# Mutating a minibinder against ureidoglycolate hydrolase

Target, ureidoglycolate hydrolase: MIYTSSKSPPVRRRLARKDQRDKISMHEKSIKIQPLTQANFAPFGDVIEKDNHDFFPINQGLTERYHALSLAQVSGENVAVGMSIFHNLCATEIPFKIDMLERHPYGSQSFIPLQQQQFIIIVALPLDQTQPDEQQIFAFLSNGKQGITYHQGVWHHPLITLEANSDFLVVDRIGEGKNCDVHDLVESRWVVE

Starting minibinder: DLEEFIERQIRTAEILMEFFGVSYNNPFFREGLRIFFEYLFSISGYSEEDLERLMRELERKFG

The predicted pose of the binder on its target:
């Protein structure tokens, strides 16, 4: 590494990252990725993690229970909370562009990484009962020890992963009816480091 | 501008109260909201004084 980092191979990698940033037009809007925390995710949902949470011992002290880190929400008749695996095939490179958000009006949706992988969370505050606020879109990077739950009806982008073949346990509504609203952004957003 | 930003966050708070099914007097909601707005104002380039102005408006309107 030190031998090759001076004048030859690192230049190509550094230029590639710089070139990607230089390709984002100054006319295009961008969202800077921030670390995921309970505080900055609070209006959007729960961060599922052990850090900074209380626990109590069970099983004669052999198990520490981090109790009720998130509660699933479902609405409607003949519904259940289900568990599915999302297998994301491809890694997304940073920077990348988004042009839509979605929401699930009848239930919460949890994503728990099964491989301790980091992933990108993109959410928006509401503008009104039917639309996201395109001026208040946020991007977060999980730390590898964190899952999330989107609260029912929260505007978010579909799963973005940084490694190929990335598996998540997904906990969400199983039931009849349309449960996915889509909002196309008036202007696309670049998501950048 | 700051005035428009504050009005936007007042509307956001109102929507979030409906979303969570709580009133502003719920202490967990109020604390969570303050912490998030501290973050939001910081990344938006507004001062702590600007944040306190928002918090006073929320207390007056919903407190």
């Amino acid at each position: 590494m030190i031998y090759t980092s001076s004048k030859s191979p690192p230049v190509r990698r550094r230029l590639a990252r710089k070139d990607q940033r230089d390709k984002i037009s100054m006319h295009e809007k961008s969202i800077k990725i921030q670390p995921l925390t309970q505080a900055n995710f609070a209006p959007f949902g729960d961060v599922i993690e052990k850090d900074n949470h209380d626990f109590f011992p069970i099983n004669q002290g052999l198990t520490e229970r981090y109790h009720a880190l998130s509660l699933a929400q479902v609405s409607g008749e003949n519904v259940a909370v289900g568990m599915s695996i999302f297998h994301n095939l491809c890694a997304t490179e940073i920077p990348f562009k988004i042009d839509m958000l979605e929401r699930h009006p009848y239930g919460s949706q949890s994503f728990i990484p099964l491989q301790q992988q980091q992933f990108i969370i993109i959410v928006a505050l509401p503008l009104d009962q039917t639309q996201p606020d395109e001026q208040q879109i946020f991007a977060f990077l999980s730390n590898g020890k964190q899952g999330i739950t989107y609260h029912q009806g929260v505007w978010h982008h579909p799963l973005i992963t940084l490694e190929a073949n990335s598996d998540f346990l997904v906990v969400d509504r199983i039931g009849e009816g349309k449960n996915c609203d889509v909002h196309d952004l008036v202007e696309s957003r670049w998501v950048v480091e | 501008d700051l005035e428009e930003f504050i009005e936007r966050q007042i509307r956001t708070a109102e929507i979030l109260m409906e979303f969570f099914g709580v009133s502003y007097n719920n202490p967990f909601f109020r604390e969570g909201l303050r912490i998030f707005f501290e973050y939001l104002f910081s990344i938006s380039g507004y001062s702590e004084e600007d944040l306190e102005r928002l918090m006073r408006e929320l207390e007056r309107k919903f407190g």

All structures and binding effects described here were predicted by computation, and none was measured in an experiment.

## 1. Phe36Leu

Phe36, on the binder's second helix, rested against the target's Asn40, Pro43, Phe44 and Leu125. Replacing it with leucine made the design rank far worse, and the starting sequence remained the working design.

The variant could not be placed on the target with confidence, so its contacts were unknown. Leucine is hydrophobic too, but it is smaller and has no flat ring, and it probably could not fill this largely nonpolar site.

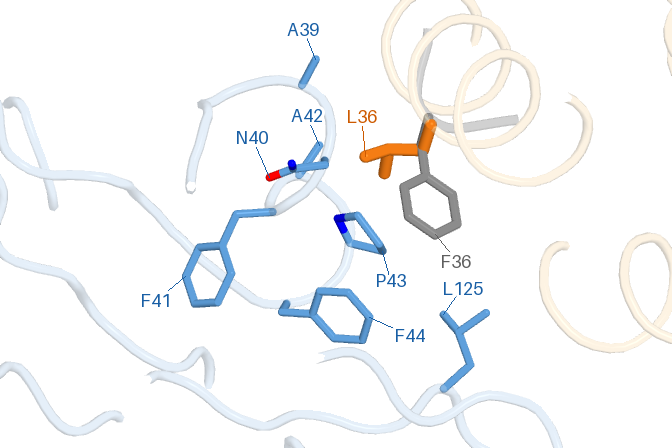
Phe36Leu, laid onto the earlier design's pose near target Asn40, Pro43, Phe44 and Leu125, with the old side chain gray, the new one orange and target residues blue. Dashes in these pictures mark polar contacts in a single prediction; the description keeps to bonds found in a majority of the models.

## 2. Arg8Lys/Thr12Trp

Both mutations lay on the binder's first helix. Arg8 formed a salt bridge with target Asp133, hydrogen-bonded to Gln135 and leaned on Gln135 and Gln136, while Thr12 touched Leu125. The variant ranked about the same as the working design and was not kept.

Lys8 preserved the salt bridge but lost both glutamines, whereas Trp12 spread across Pro43, Leu125 and Pro126. A loss at one position may have offset a gain at the other, though neither mutation was tested alone.

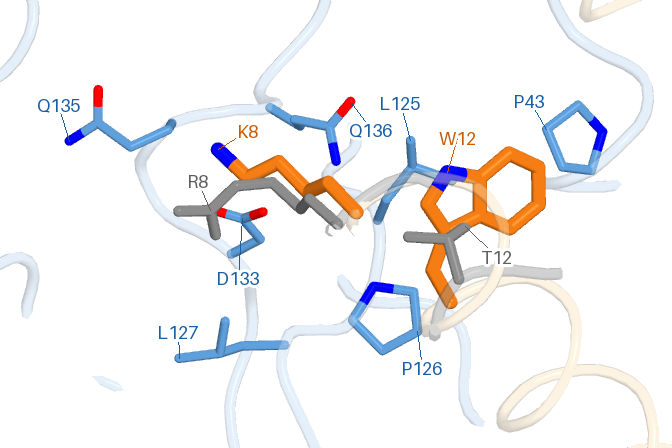
Arg8Lys/Thr12Trp with target Pro43, Leu125, Pro126, Asp133, Gln135 and Gln136.

## 3. Ile15Pro

Ile15, in the binder's first helix, lay against Pro126 and Leu127 in a target loop. Proline here was predicted to diminish binding sharply, and the mutation was dropped.

No reliable bound arrangement emerged. Proline cannot donate the backbone hydrogen bond that a helix needs, so it probably distorted the helix as well as removing a hydrophobic contact.

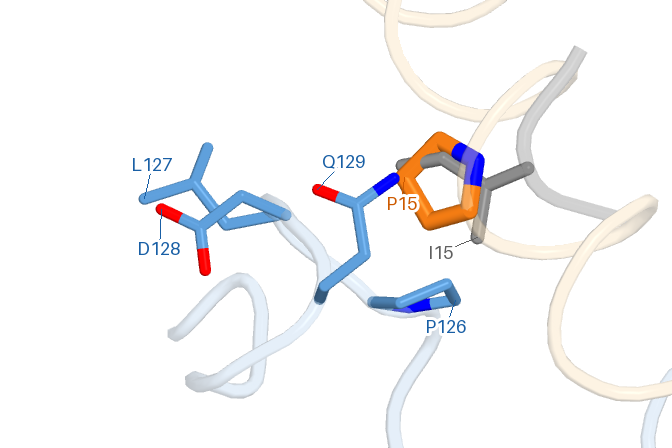
Ile15Pro beside the target loop from Pro126 to Gln129.

## 4. Phe19Arg/Phe20Arg

Near the end of the binder's first helix, Phe19 touched target Gly153 and Phe20 touched His151. With arginine at both positions the variant ranked better, and it became the working design.

Arg19 hydrogen-bonded to the backbone of target Gln129 and Gly153, and Arg20 retained the contact with His151. The gain came even though Arg19 sat near the like-charged target Arg103 and binder Ile43 lost touch with Phe138. These loops, with backbone groups available for hydrogen bonding, may suit long polar side chains better than phenyl rings, but the credit could not be divided between the mutations.

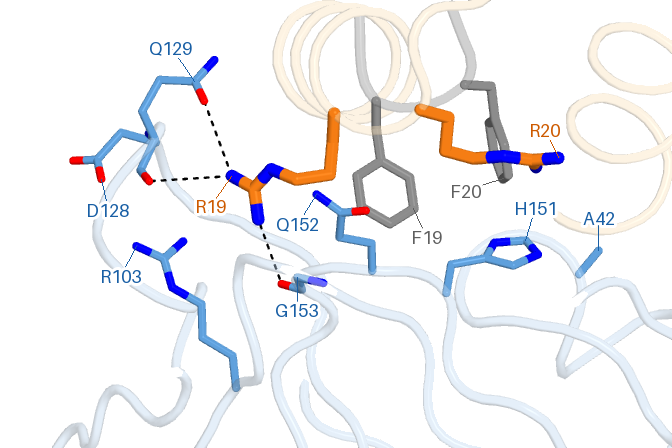
Phe19Arg/Phe20Arg with target Arg103, Gln129, His151 and Gly153.

## 5. Arg20His

The binder's new Arg20, which lay against target His151, was changed to histidine. The result ranked worse, so arginine stayed.

His20 still touched His151, and binder Ile43 regained Phe138, so the contacts did not explain the decline. Arginine's greater reach or its positive charge may have mattered.

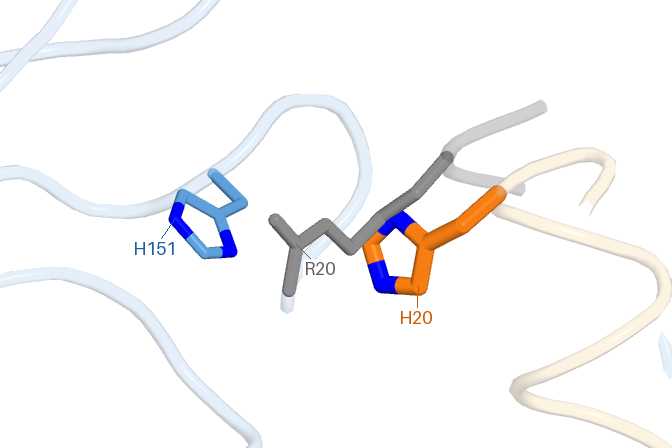
Arg20His next to target His151.

## 6. Arg20Thr

Threonine was next tried in place of the same Arg20, the binder's contact with target His151. Predicted binding was greatly diminished, and the working design was left unchanged.

Thr20 made no lasting contact with the target, and the return of binder Ile43 to Phe138 did not compensate. Threonine was probably too short to reach His151, and its branched side chain is also less favorable in a helix. This fitted the milder decline with histidine, which could still reach.

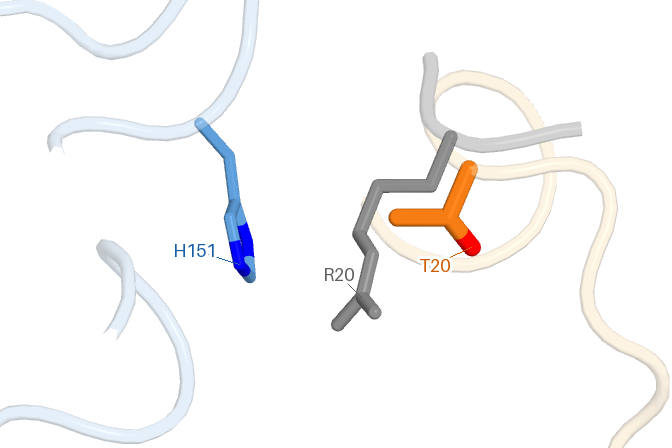
Arg20Thr with target His151.

## 7. Tyr39Lys

In the working design, Tyr39 on the binder's second helix contacted target Asn40. The lysine variant ranked far worse and was discarded.

Lys39 only grazed Gln34. On the first helix, binder Leu16 traded Pro126 for Pro43, and Arg8 lost its close packing with Asp133, suggesting a small shift of the binder. A flexible, charged side chain was probably a poor substitute for a ring near the target's Phe140.

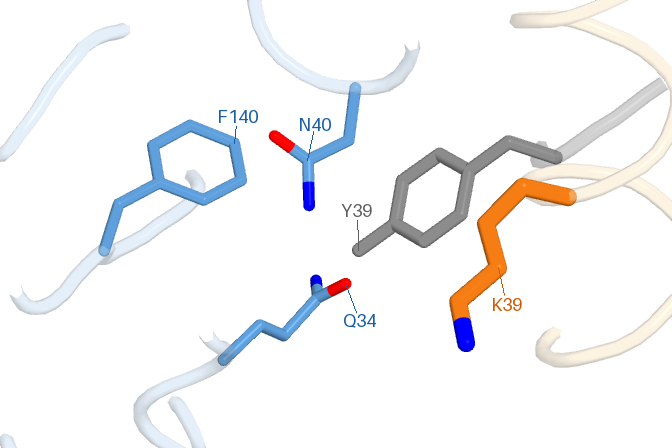
Tyr39Lys among target Gln34, Asn40 and Phe140.

## 8. Tyr39Phe

Binder Tyr39, still resting against target Asn40, was changed to phenylalanine, which removed only its hydroxyl group. This mutation was predicted to boost binding and was carried into the working design.

Phe39 kept Asn40 and also reached Gln34, Phe138 and Phe140, while binder Ile43 recovered its contact with Phe138. Without a polar hydroxyl to accommodate, the ring could probably settle closer to the aromatic side chains on the target's strand.

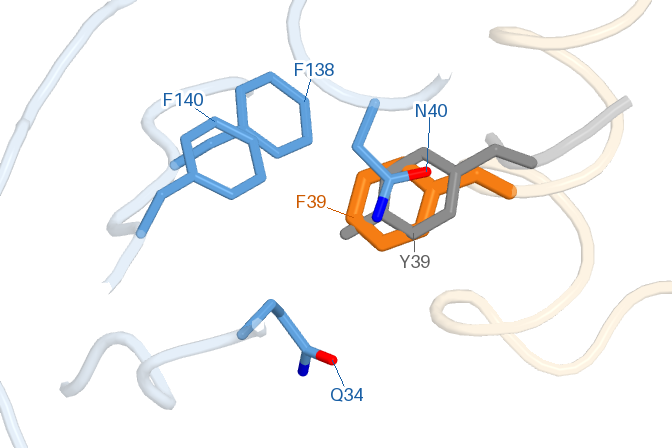
Tyr39Phe with target Gln34, Asn40, Phe138 and Phe140.

## 9. Tyr46Ala

Tyr46 sat in a binder loop after the second helix and had no persistent contact with the target. Cutting it back to alanine gave a design that ranked worse, so tyrosine was retained.

Ala46 did not engage the target either, leaving no explanation at the interface. The tyrosine may have supported the binder's own fold.

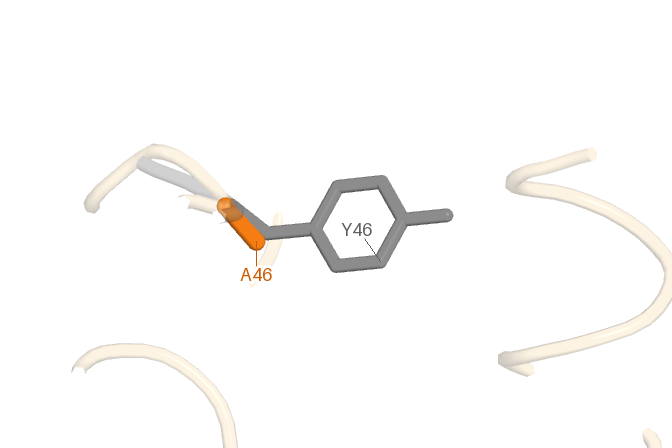
Tyr46Ala, with no target residue close enough to be drawn.

## 10. Phe39Met

Binder Phe39, in contact with target Gln34, Asn40, Phe138 and Phe140, was replaced by methionine. The change was predicted to diminish binding and was not adopted.

Met39 held on to Asn40 alone. Hydrophobicity by itself seemed insufficient: taken with tyrosine and lysine, this result suggested that the site preferred a flat ring without a polar tip.

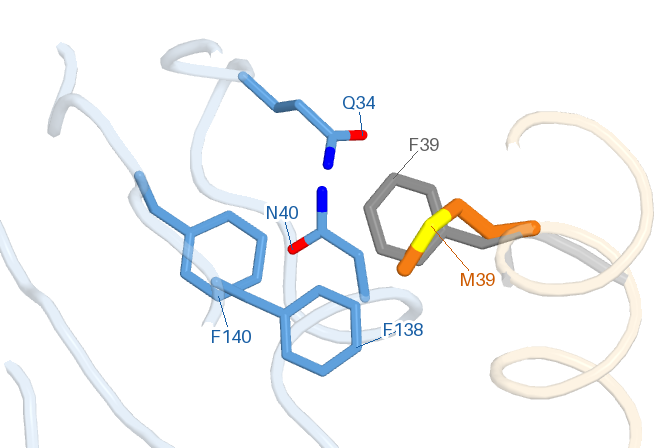
Phe39Met near target Gln34, Asn40, Phe138 and Phe140.

## 11. Arg8Asn

Binder Arg8 formed its salt bridge with target Asp133, hydrogen-bonded to Gln135 and lay against Asp133 and Gln136. Asparagine in its place ranked far worse, and Arg8 was kept.

Asn8 had no consistent partner on the target, and binder Leu16 lost Pro126. Short and neutral, asparagine could not replace the salt bridge. The variant carrying Lys8 had kept that bridge and held its rank, albeit alongside Trp12, so length and positive charge were the likely requirements.

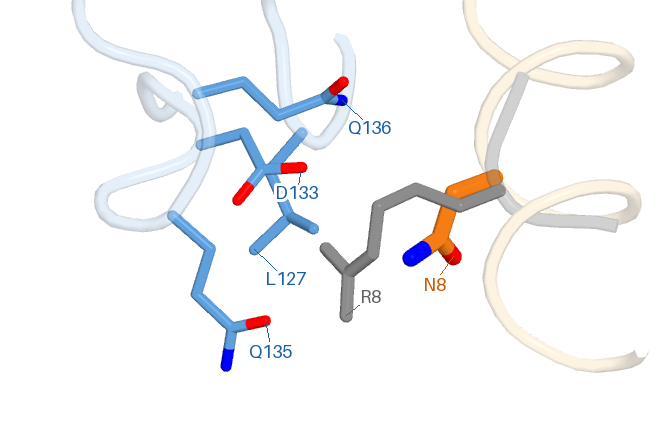
Arg8Asn with target Asp133, Gln135 and Gln136.

## 12. Leu40Phe

Leu40, on the binder's second helix, touched target Phe138. Phenylalanine left the ranking essentially unchanged, and the working design kept leucine.

Phe40 contacted Gln136 as well as Phe138, and binder Arg19 was no longer close to target Arg103. Neither change brought a net benefit. The site apparently had room for a larger hydrophobic residue without needing one.

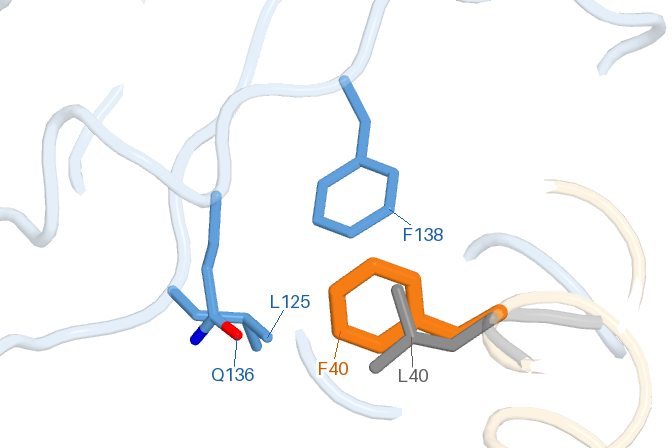
Leu40Phe beside target Gln136 and Phe138.

## 13. Phe36Leu

This mutation was revisited in the current working design, where binder Phe36 touched target Phe138 in addition to Asn40, Pro43, Phe44 and Leu125. A steep loss of binding was predicted, and phenylalanine stayed.

Once again, the complex could not be modelled with confidence. The improvements elsewhere had not made the ring dispensable, which supported its role as a central anchor.

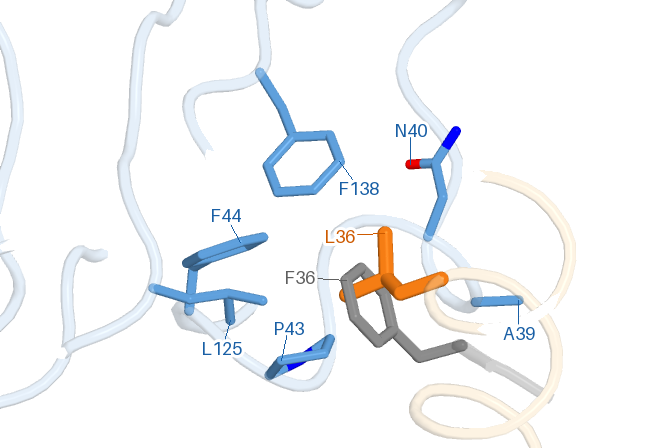
Phe36Leu with target Asn40, Pro43, Phe44, Leu125 and Phe138.

## 14. Ile35Ala

Ile35, on the binder's second helix, lay against Ala39 in a target helix. The alanine variant ranked better and took over as the working design.

Ala35 still touched Ala39, and binder Arg19 gained a close contact with Gly153. A methyl group seemed sufficient here. Less bulk may have let the binder seat more snugly, and alanine's strong preference for helices may also have helped.

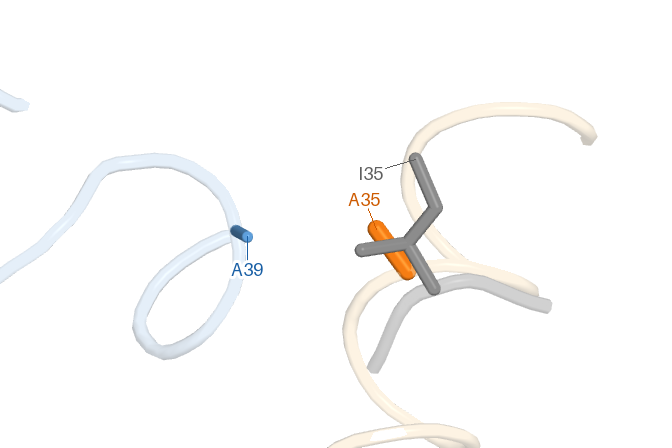
Ile35Ala opposite target Ala39.

## 15. Arg60Glu

Arg60, on the binder's third helix, had no regular contact with the target. Reversing its charge with glutamate made no clear difference to the ranking, and the mutation was not carried forward.

Glu60 likewise stayed clear of the target, which probably explained why the charge mattered so little.

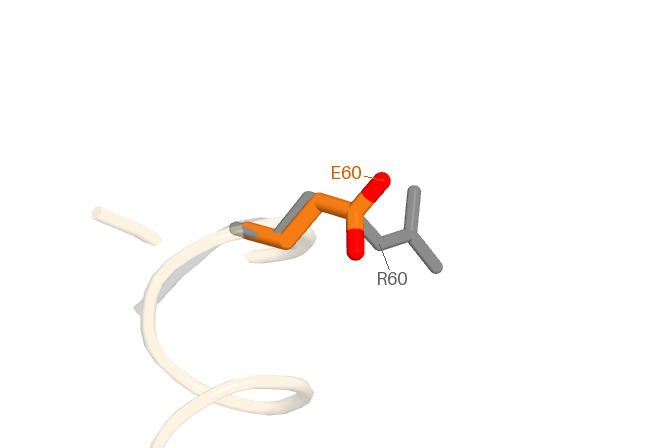
Arg60Glu, with no target residue near enough to appear.

## The final design

The best design combined Phe19Arg/Phe20Arg/Ile35Ala/Tyr39Phe. It ranked far better than the starting sequence, and its interface was predicted with confidence.

Final sequence: DLEEFIERQIRTAEILMERRGVSYNNPFFREGLRAFFEFLFSISGYSEEDLERLMRELERKFG

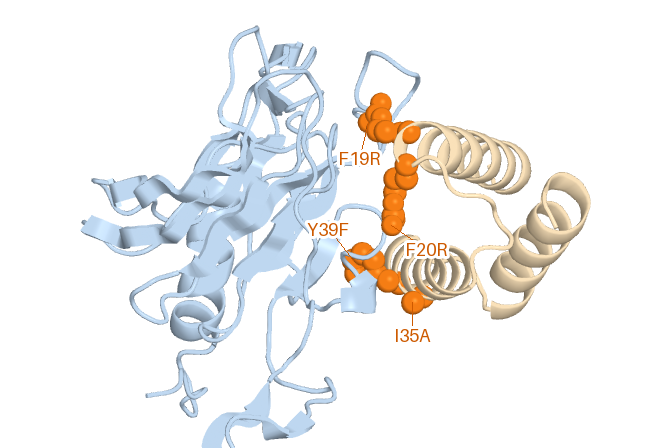
The whole final complex, with the target pale blue, the binder pale orange and the side chains that differ from the start as orange spheres.

## What the target wants from a binder

On the binder's second helix, the predictions favored phenylalanine at position 36, against target Asn40, Pro43, Phe44, Leu125 and Phe138, and at position 39, against Gln34, Asn40, Phe138 and Phe140. Small alanine was preferred to isoleucine at 35, while either leucine or phenylalanine served at 40.

On the first helix, they favored a long, positively charged residue at 8 for target Asp133, and arginines at 19 and 20, introduced together, for the loop bearing His151 and Gly153. Between these polar sites, binder Thr12, Ile15 and Leu16 covered the target's surface around Pro43, Leu125 and Pro126. Binder Gln9 and Glu18 hydrogen-bonded to Gln136 and Gln129, though their importance was untested.

The predictions argued against giving up the rings at binder positions 36 and 39, putting short side chains at 8 or 20, and placing proline within the first helix. They also favored keeping Tyr46, even though it lay away from the interface.